# Fitting a nanobody to the endoribonuclease YbeY

On the endoribonuclease YbeY from Gemmatimonadota, an exposed strand edge runs beside a helix and a loop bearing acidic residues. A nanobody covers this surface, laying its CDR3 loop along the strand with CDR1 nearby. All structures and binding outcomes here are computed, not measured.

The target sequence is: MLMGVARRVLAWERAPAGSRVEITLLSAAAMRRLNRRATGRRGLTDVIAYALPQPDGRLVGDVYICPAAAARVARNGVGMNEELMRLAVHGTLHVLGYDHPESARRTRSAMWRLQERYVQRLVRSRR

The starting nanobody is: QVQLQESGGGLVQAGGSLRLSCAASRSLYNLLATNWYRQPPGMQRELVATIASDGSTKYADSVKGRFTISRDRARNTVYLQMNSLKPEDTGVYYCNAALGYSPYNFLLLYWGQGTQVTVSS

In silico complex, binder last:
Amino acid sequence: MLMGVARRVLAWERAPAGSRVEITLLSAAAMRRLNRRATGRRGLTDVIAYALPQPDGRLVGDVYICPAAAARVARNGVGMNEELMRLAVHGTLHVLGYDHPESARRTRSAMWRLQERYVQRLVRSRR
Amino acid sequence: QVQLQESGGGLVQAGGSLRLSCAASRSLYNLLATNWYRQPPGMQRELVATIASDGSTKYADSVKGRFTISRDRARNTVYLQMNSLKPEDTGVYYCNAALGYSPYNFLLLYWGQGTQVTVSS
């Protein structure tokens, strides 16, 4: 499911041919190890995303999601699945170069609105 | 999209100095840290130096006292000053930038393309 999310977003965004984003789910232990290797910091984080631009213009990235970390805010199983989808969309948009403010105004940003449109399209299409 | 461009590599004799630059294509407002890594010939990439958003620095033991990481916020550039270079410092040097986003505890990493450093005997 989550791998298909990145492909759909890349297609909707008309990313250059050969662009790719891989979505990987990690255990809490694996995410702690990745965070340590990537940043030198201890602890758990919800998502680590790599943006790996290619010399030929292709947009390449990896998005690592820790469901255990994200589950601490989930209300139920339906909310958890949609939240994982949202994280995958969010990470893919960052790989594509989108950004947003850090303030409370984040949810009013153009990136956030686009993210929510894509999440809703994905939710409706899963049937 | 943020692009990172390394420069300043080259051929230098042992004991010499080089200054590497890592220029970001735009300001990095959510920056947590910028790191320098190196990949010696035939070996795995290894962390060399880190500068955190608060300005604190960390170094690999093999380069302490010889390398200095610094930042110029106005130019969106991080530098690695390399003094007293040794042949074992030879390799491709990469920078990366780690950006953090709330409230997800979301970490975004950008990588540069690398710059070659060759230290001759």

Numbering is sequential along each chain rather than by an antibody scheme. Each design modifies the template, meaning the best nanobody so far.

## 1. Position 108

The binder's Leu108 rests against target Ala49 and His94. What is the net effect of aspartate in its place?

A large loss in predicted binding, with no reliable pose. Burying a charge where leucine sat is probably too costly.

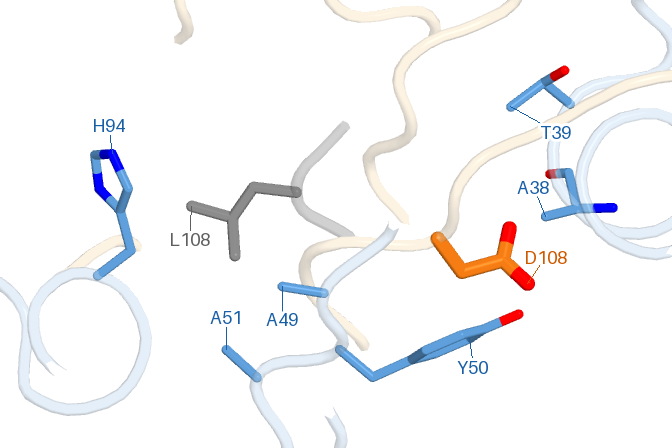
Aspartate (orange) in place of Leu108 (gray), overlaid on the template's pose, with target residues including Ala49 and His94 in blue. Only one of the repeated predictions is pictured each time, with dashes for its possible hydrogen bonds; some don't hold up in repeat predictions, and the text doesn't count them.

## 2. Positions 29 and 30

The binder's Tyr29 has no consistent partner, while Asn30 touches target Glu102. Does a design with serine and arginine in their respective places outperform the template?

Yes, it is predicted to, and it becomes the template. Arg30 forms salt bridges with target Asp99 and Glu102 and hydrogen-bonds to the backbone between them, although binder Arg26 loses its bridge. Ser29 only grazes the target. Complementary charge plausibly helps, but neither replacement is isolated.

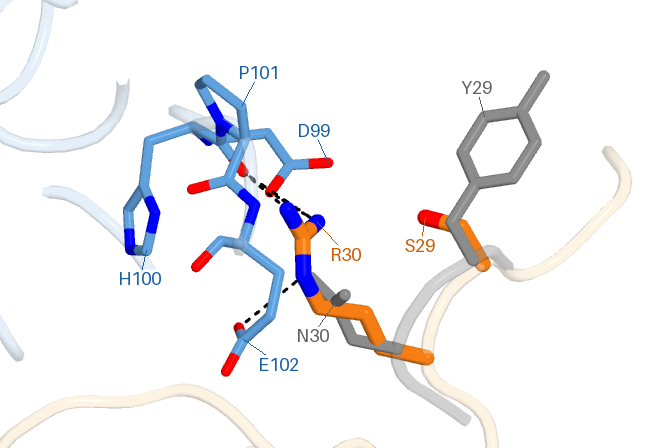
Serine and arginine replacing Tyr29 and Asn30, beside target Asp99 and Glu102.

## 3. Positions 32 and 108

The binder's Leu32 brushes target Arg41, and Leu108 meets target Ala49 and His94. Do alanine in place of Leu32 and phenylalanine in place of Leu108 disrupt association?

Yes, predicted association suffers badly, and no dependable pose emerges. The larger ring may crowd the interface, though this pair alone cannot show that.

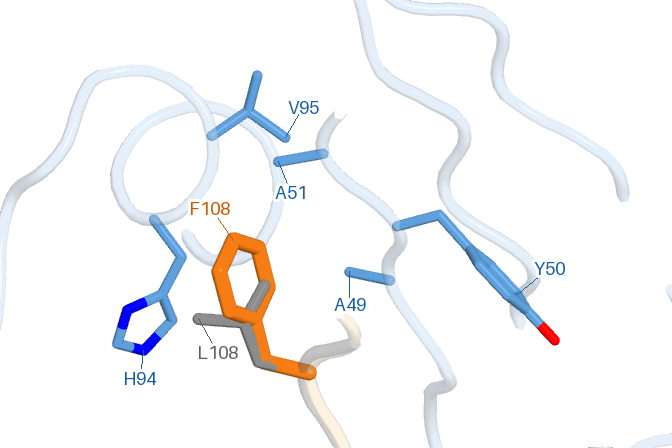
Phenylalanine replacing Leu108, near target Ala49 and His94.

## 4. Positions 104 and 106

The binder's Tyr104 contacts target Val73, Glu83 and Leu87, while Phe106 nestles among target Val47, Ala49, His90, Gly91 and His94. What follows from histidine in place of Tyr104 and leucine in place of Phe106?

Predicted binding falls. His104 keeps only target Leu87, and Leu106 only target Val47 and His94. The smaller side chains apparently leave space unfilled.

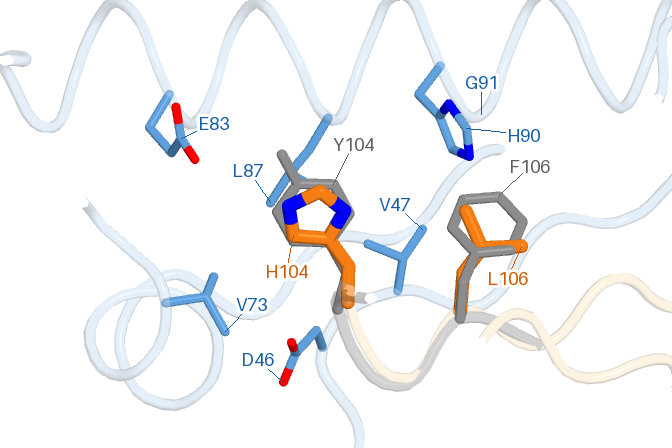
Histidine and leucine replacing Tyr104 and Phe106, near target Val47 and Leu87.

## 5. Position 108

Does phenylalanine alone in place of Leu108, the neighbor of target Ala49 and His94, improve on the template?

No, it is predicted to bind far worse. The ring keeps both neighbors and adds target Ala51 and Val95, so its contacts do not explain the loss. It may be too bulky to sit comfortably against the strand.

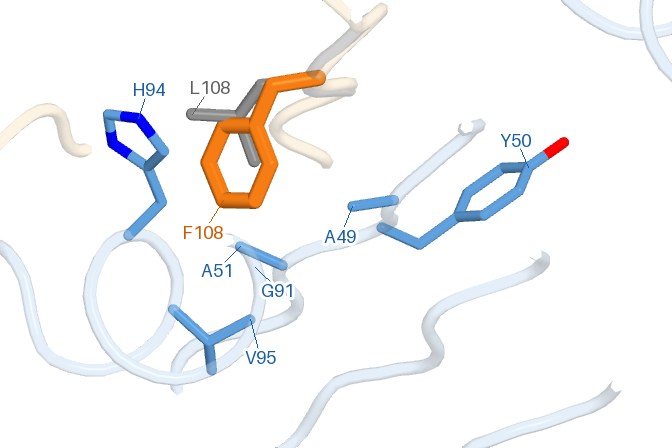
Phenylalanine replacing Leu108, among target Ala49, Ala51, His94 and Val95.

## 6. Positions 30 and 104

The binder's Arg30 bridges to target Asp99 and Glu102, and Tyr104 hydrogen-bonds to target Glu83. Do glutamine in place of Arg30 and glutamate in place of Tyr104 disrupt association?

Yes, severely in the prediction, which finds no trustworthy pose. Glutamine cannot form salt bridges, and glutamate may repel target Glu83. Either could contribute.

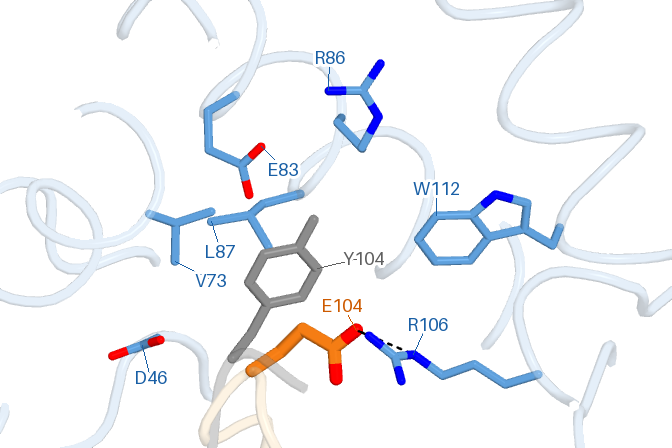
Glutamate replacing Tyr104, near target Val73, Glu83 and Leu87.

## 7. Positions 30 and 32

The binder's Arg30 engages the target's acidic loop, while Leu32 skims target Arg41. What is the net effect of lysine and phenylalanine in their respective places?

Predicted binding is about the same, so the template stays. Lys30 retains the bridge to target Asp99, and Phe32 leans on target Arg41. Lysine seems an adequate source of positive charge.

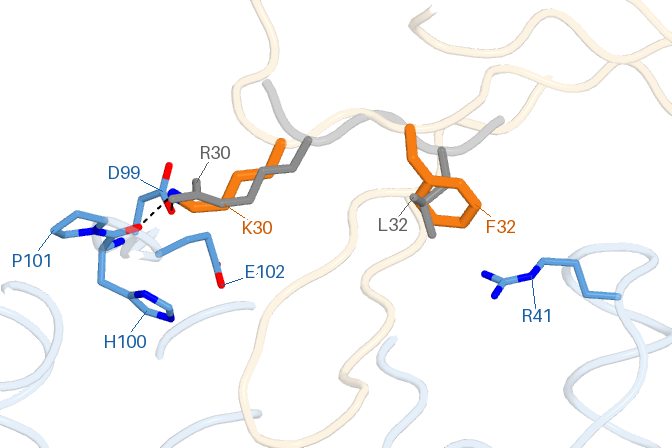
Lysine and phenylalanine replacing Arg30 and Leu32, with target Arg41, Asp99 and Glu102.

## 8. Positions 103 and 105

The binder's Pro103 touches target Arg106, and Asn105 lies along target Thr45 and Asp46. Do tyrosine in place of Pro103 and arginine in place of Asn105 beat the template?

Yes, predicted binding improves, and both are carried forward. Tyr103 reaches target Trp112 as well as Arg106. Arg105 forms a salt bridge with target Asp46, despite the like charge of target Arg72 nearby. Added packing, charge pairing or both could be responsible.

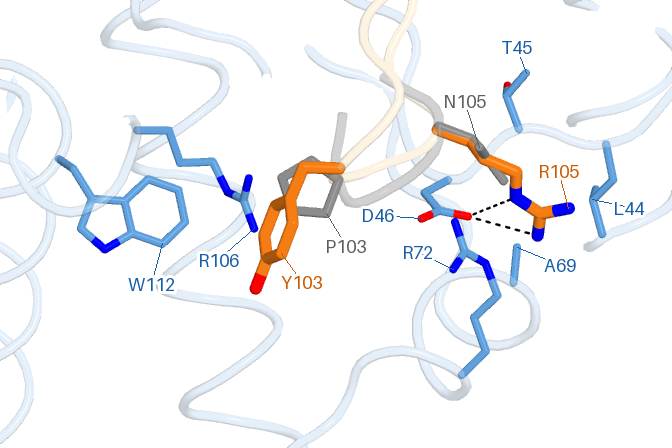
Tyrosine and arginine replacing Pro103 and Asn105, with target Asp46, Arg72, Arg106 and Trp112.

## 9. Positions 105 and 107

The binder's Arg105 pairs with target Asp46, and Leu107 rests on target Thr45 and Ile48. Do tyrosine in place of Arg105 and tryptophan in place of Leu107 disrupt association?

Yes, the predicted loss is large. Trp107 adds contacts with target Thr39 and Arg41, but the salt bridge disappears, as do hydrogen bonds from binder Tyr37 and Gln113. Lost charge pairing or added bulk may be the cause.

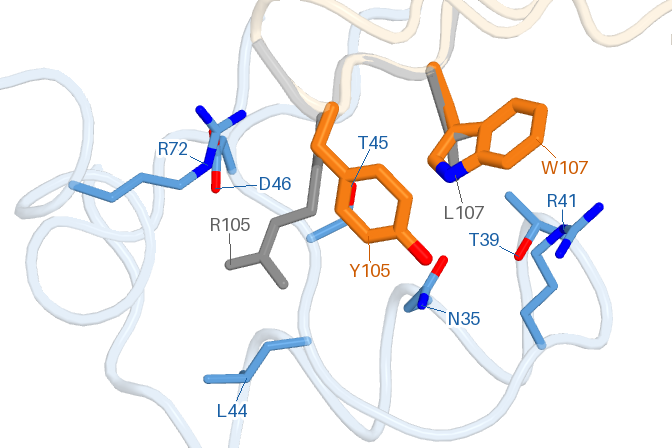
Tyrosine and tryptophan replacing Arg105 and Leu107, near target Thr39, Arg41 and Asp46.

## 10. Positions 30 and 106

The binder's Arg30 holds the target's acidic loop, and Phe106 spans from target Val47 to His94. What comes of methionine in place of Arg30 and valine in place of Phe106?

A net loss in computed binding. Met30 finds no lasting partner, and Val106 reaches only target Val47. Both the missing charge and the missing ring probably matter.

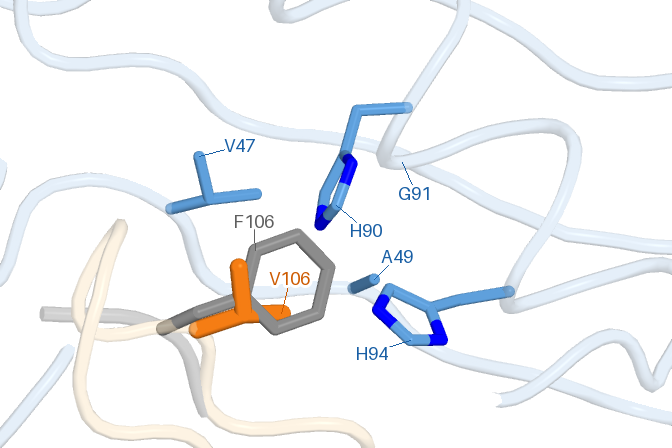
Valine replacing Phe106, near target Val47, His90 and His94.

## 11. Position 98

The binder's Ala98 makes no persistent contact with the target. Does leucine in its place outperform the template?

Yes, modelled binding improves, making this the new template. Leu98 reaches target Thr39, probably filling a gap that alanine leaves. Elsewhere, target Asp99 trades its salt bridge with binder Arg30 for a hydrogen bond with binder Ser29, and Leu108 loses contact with target His94.

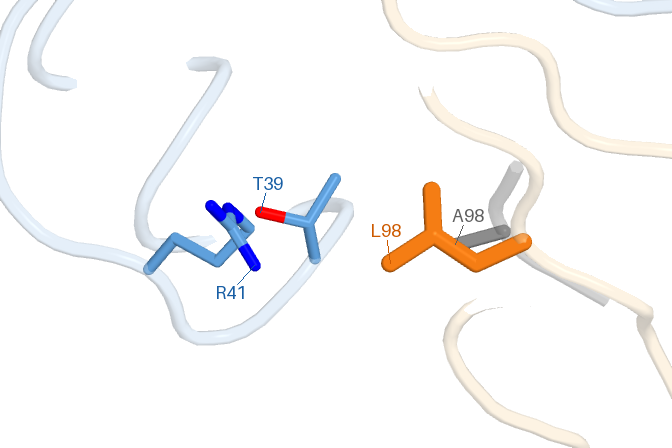
Leucine replacing Ala98, beside target Thr39 and Arg41.

## 12. Positions 29 and 30

The binder's Ser29 hydrogen-bonds to target Asp99, and Arg30 bridges to target Glu102. Do proline and lysine in their respective places disrupt association?

No, predicted association is essentially unaffected, and the template stays. Pro29 and Lys30 still touch those residues, proline only lightly, but both bonds are gone. Nearby positive charge may matter more than any particular bond.

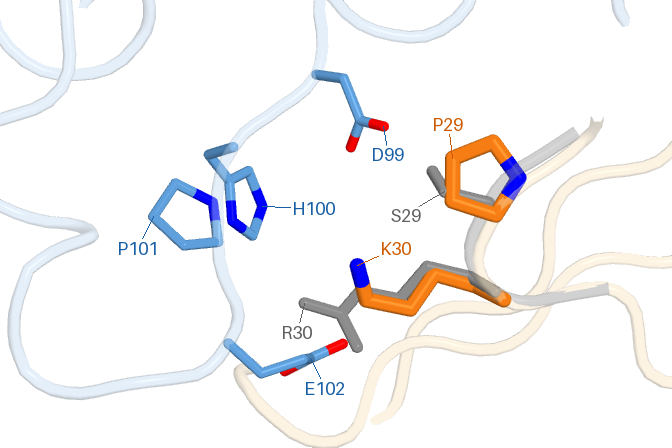
Proline and lysine replacing Ser29 and Arg30, beside target Asp99 and Glu102.

## 13. Position 101

The binder's Tyr101 lies against target His94, His100 and Glu102 and hydrogen-bonds to target Asp99. What is the net effect of glycine in its place?

Predicted binding weakens. Gly101 retains only a glancing contact with target Glu102. The tyrosine likely anchors this part of CDR3, and glycine may also loosen the loop.

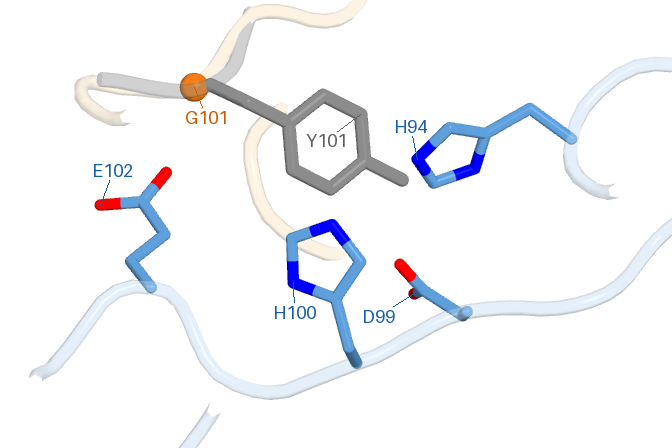
Glycine replacing Tyr101, near target His94, Asp99, His100 and Glu102.

## 14. Positions 26 and 104

The binder's Arg26 grazes target Gly97, while Tyr104 sits against target Val73, Leu87 and His90. Do threonine in place of Arg26 and serine in place of Tyr104 improve on the template?

No, the design is predicted to underperform. Thr26 has no stable contact, and Ser104 hardly reaches the target. Losing the ring is the likelier cause, since Arg26 touched so little.

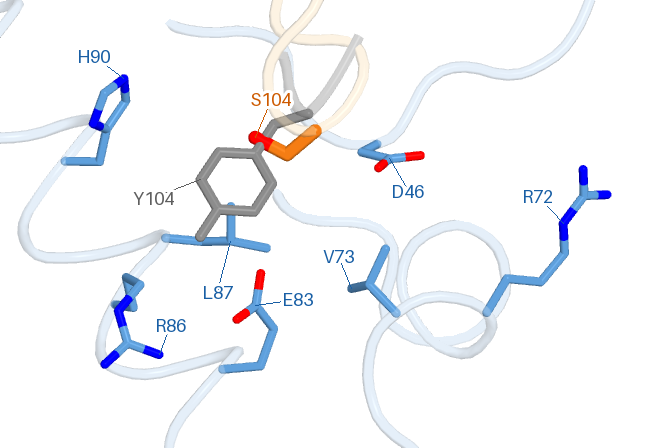
Serine replacing Tyr104, near target Val73, Leu87 and His90.

## 15. Position 107

The binder's Leu107 contacts target Arg41, Thr45 and Ile48. Does arginine in its place disrupt association?

No, computed binding is on par, and the template stays. Arg107 touches target Thr39 and approaches the like-charged target Arg41, while keeping the backbone hydrogen bonds to target Val47 and Ala49. Those bonds may be this position's main contribution.

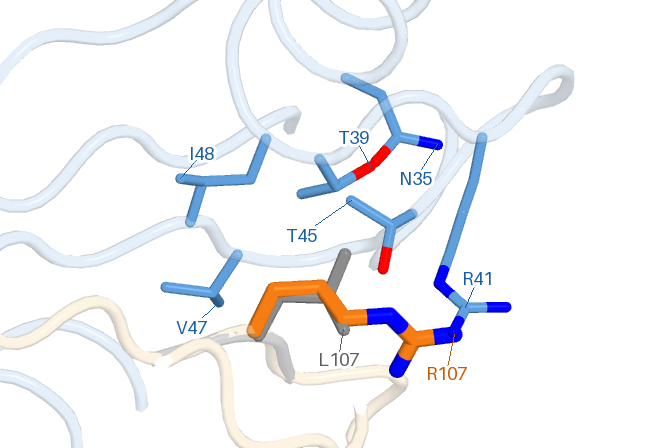
Arginine replacing Leu107, near target Thr39, Arg41 and Val47.

## 16. Positions 30 and 105

The binder's Arg30 and Arg105 form salt bridges with target Glu102 and Asp46, respectively. What results from glutamate in place of Arg30 and tyrosine in place of Arg105?

A large loss in predicted binding. Both bridges vanish: Glu30 disengages, probably repelled by the acidic loop, while Tyr105 keeps some backbone bonds and packing. Tyr105 also appears in design 9, which casts suspicion on it without isolating it.

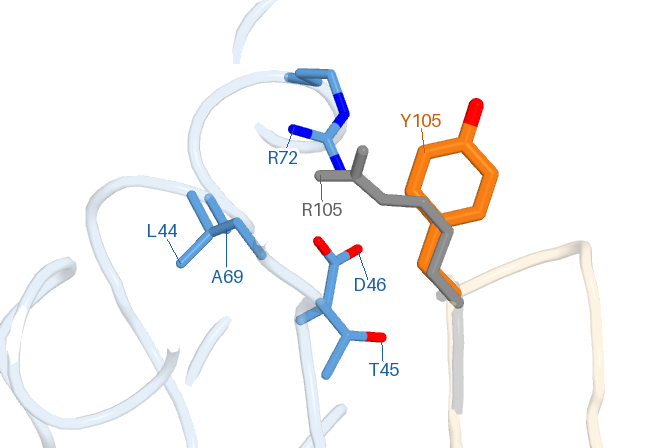
Tyrosine replacing Arg105, near target Thr45, Asp46 and Arg72.

## What YbeY wants from a binder

Design 11 is the best overall, carrying Ser29, Arg30, Leu98, Tyr103 and Arg105. It is predicted to bind far better than the starting nanobody, with moderate confidence in the modelled interface.

Its sequence is: QVQLQESGGGLVQAGGSLRLSCAASRSLSRLLATNWYRQPPGMQRELVATIASDGSTKYADSVKGRFTISRDRARNTVYLQMNSLKPEDTGVYYCNALLGYSYYRFLLLYWGQGTQVTVSS

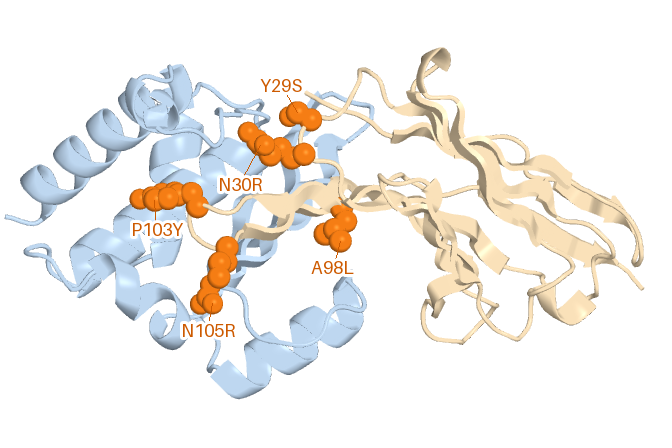
The final complex, with the target pale blue, the binder pale orange and side chains that differ from the start as orange spheres.

The predictions favor a CDR3 that pairs backbone to backbone with target residues 46 to 51, through binder positions 105, 107 and 109, continuing into framework Trp111. Around this pairing, they favor aromatic side chains at binder positions 101, 104 and 106, and leucine at 98 and 108. Single replacements support the choices at 98, 101 and 108, while the evidence for 104 and 106 comes from pairs.

Paired replacements also point to positive charge facing the target's acids: arginine or lysine at binder position 30, and arginine at 105 alongside tyrosine at 103. Binder position 29 appears more forgiving, and 107 accepts arginine.

The changes to avoid, according to the predictions, are shrinking the aromatic side chains, removing or reversing those positive charges, and putting aspartate or phenylalanine in place of Leu108, where touching more of the target does not mean fitting it better.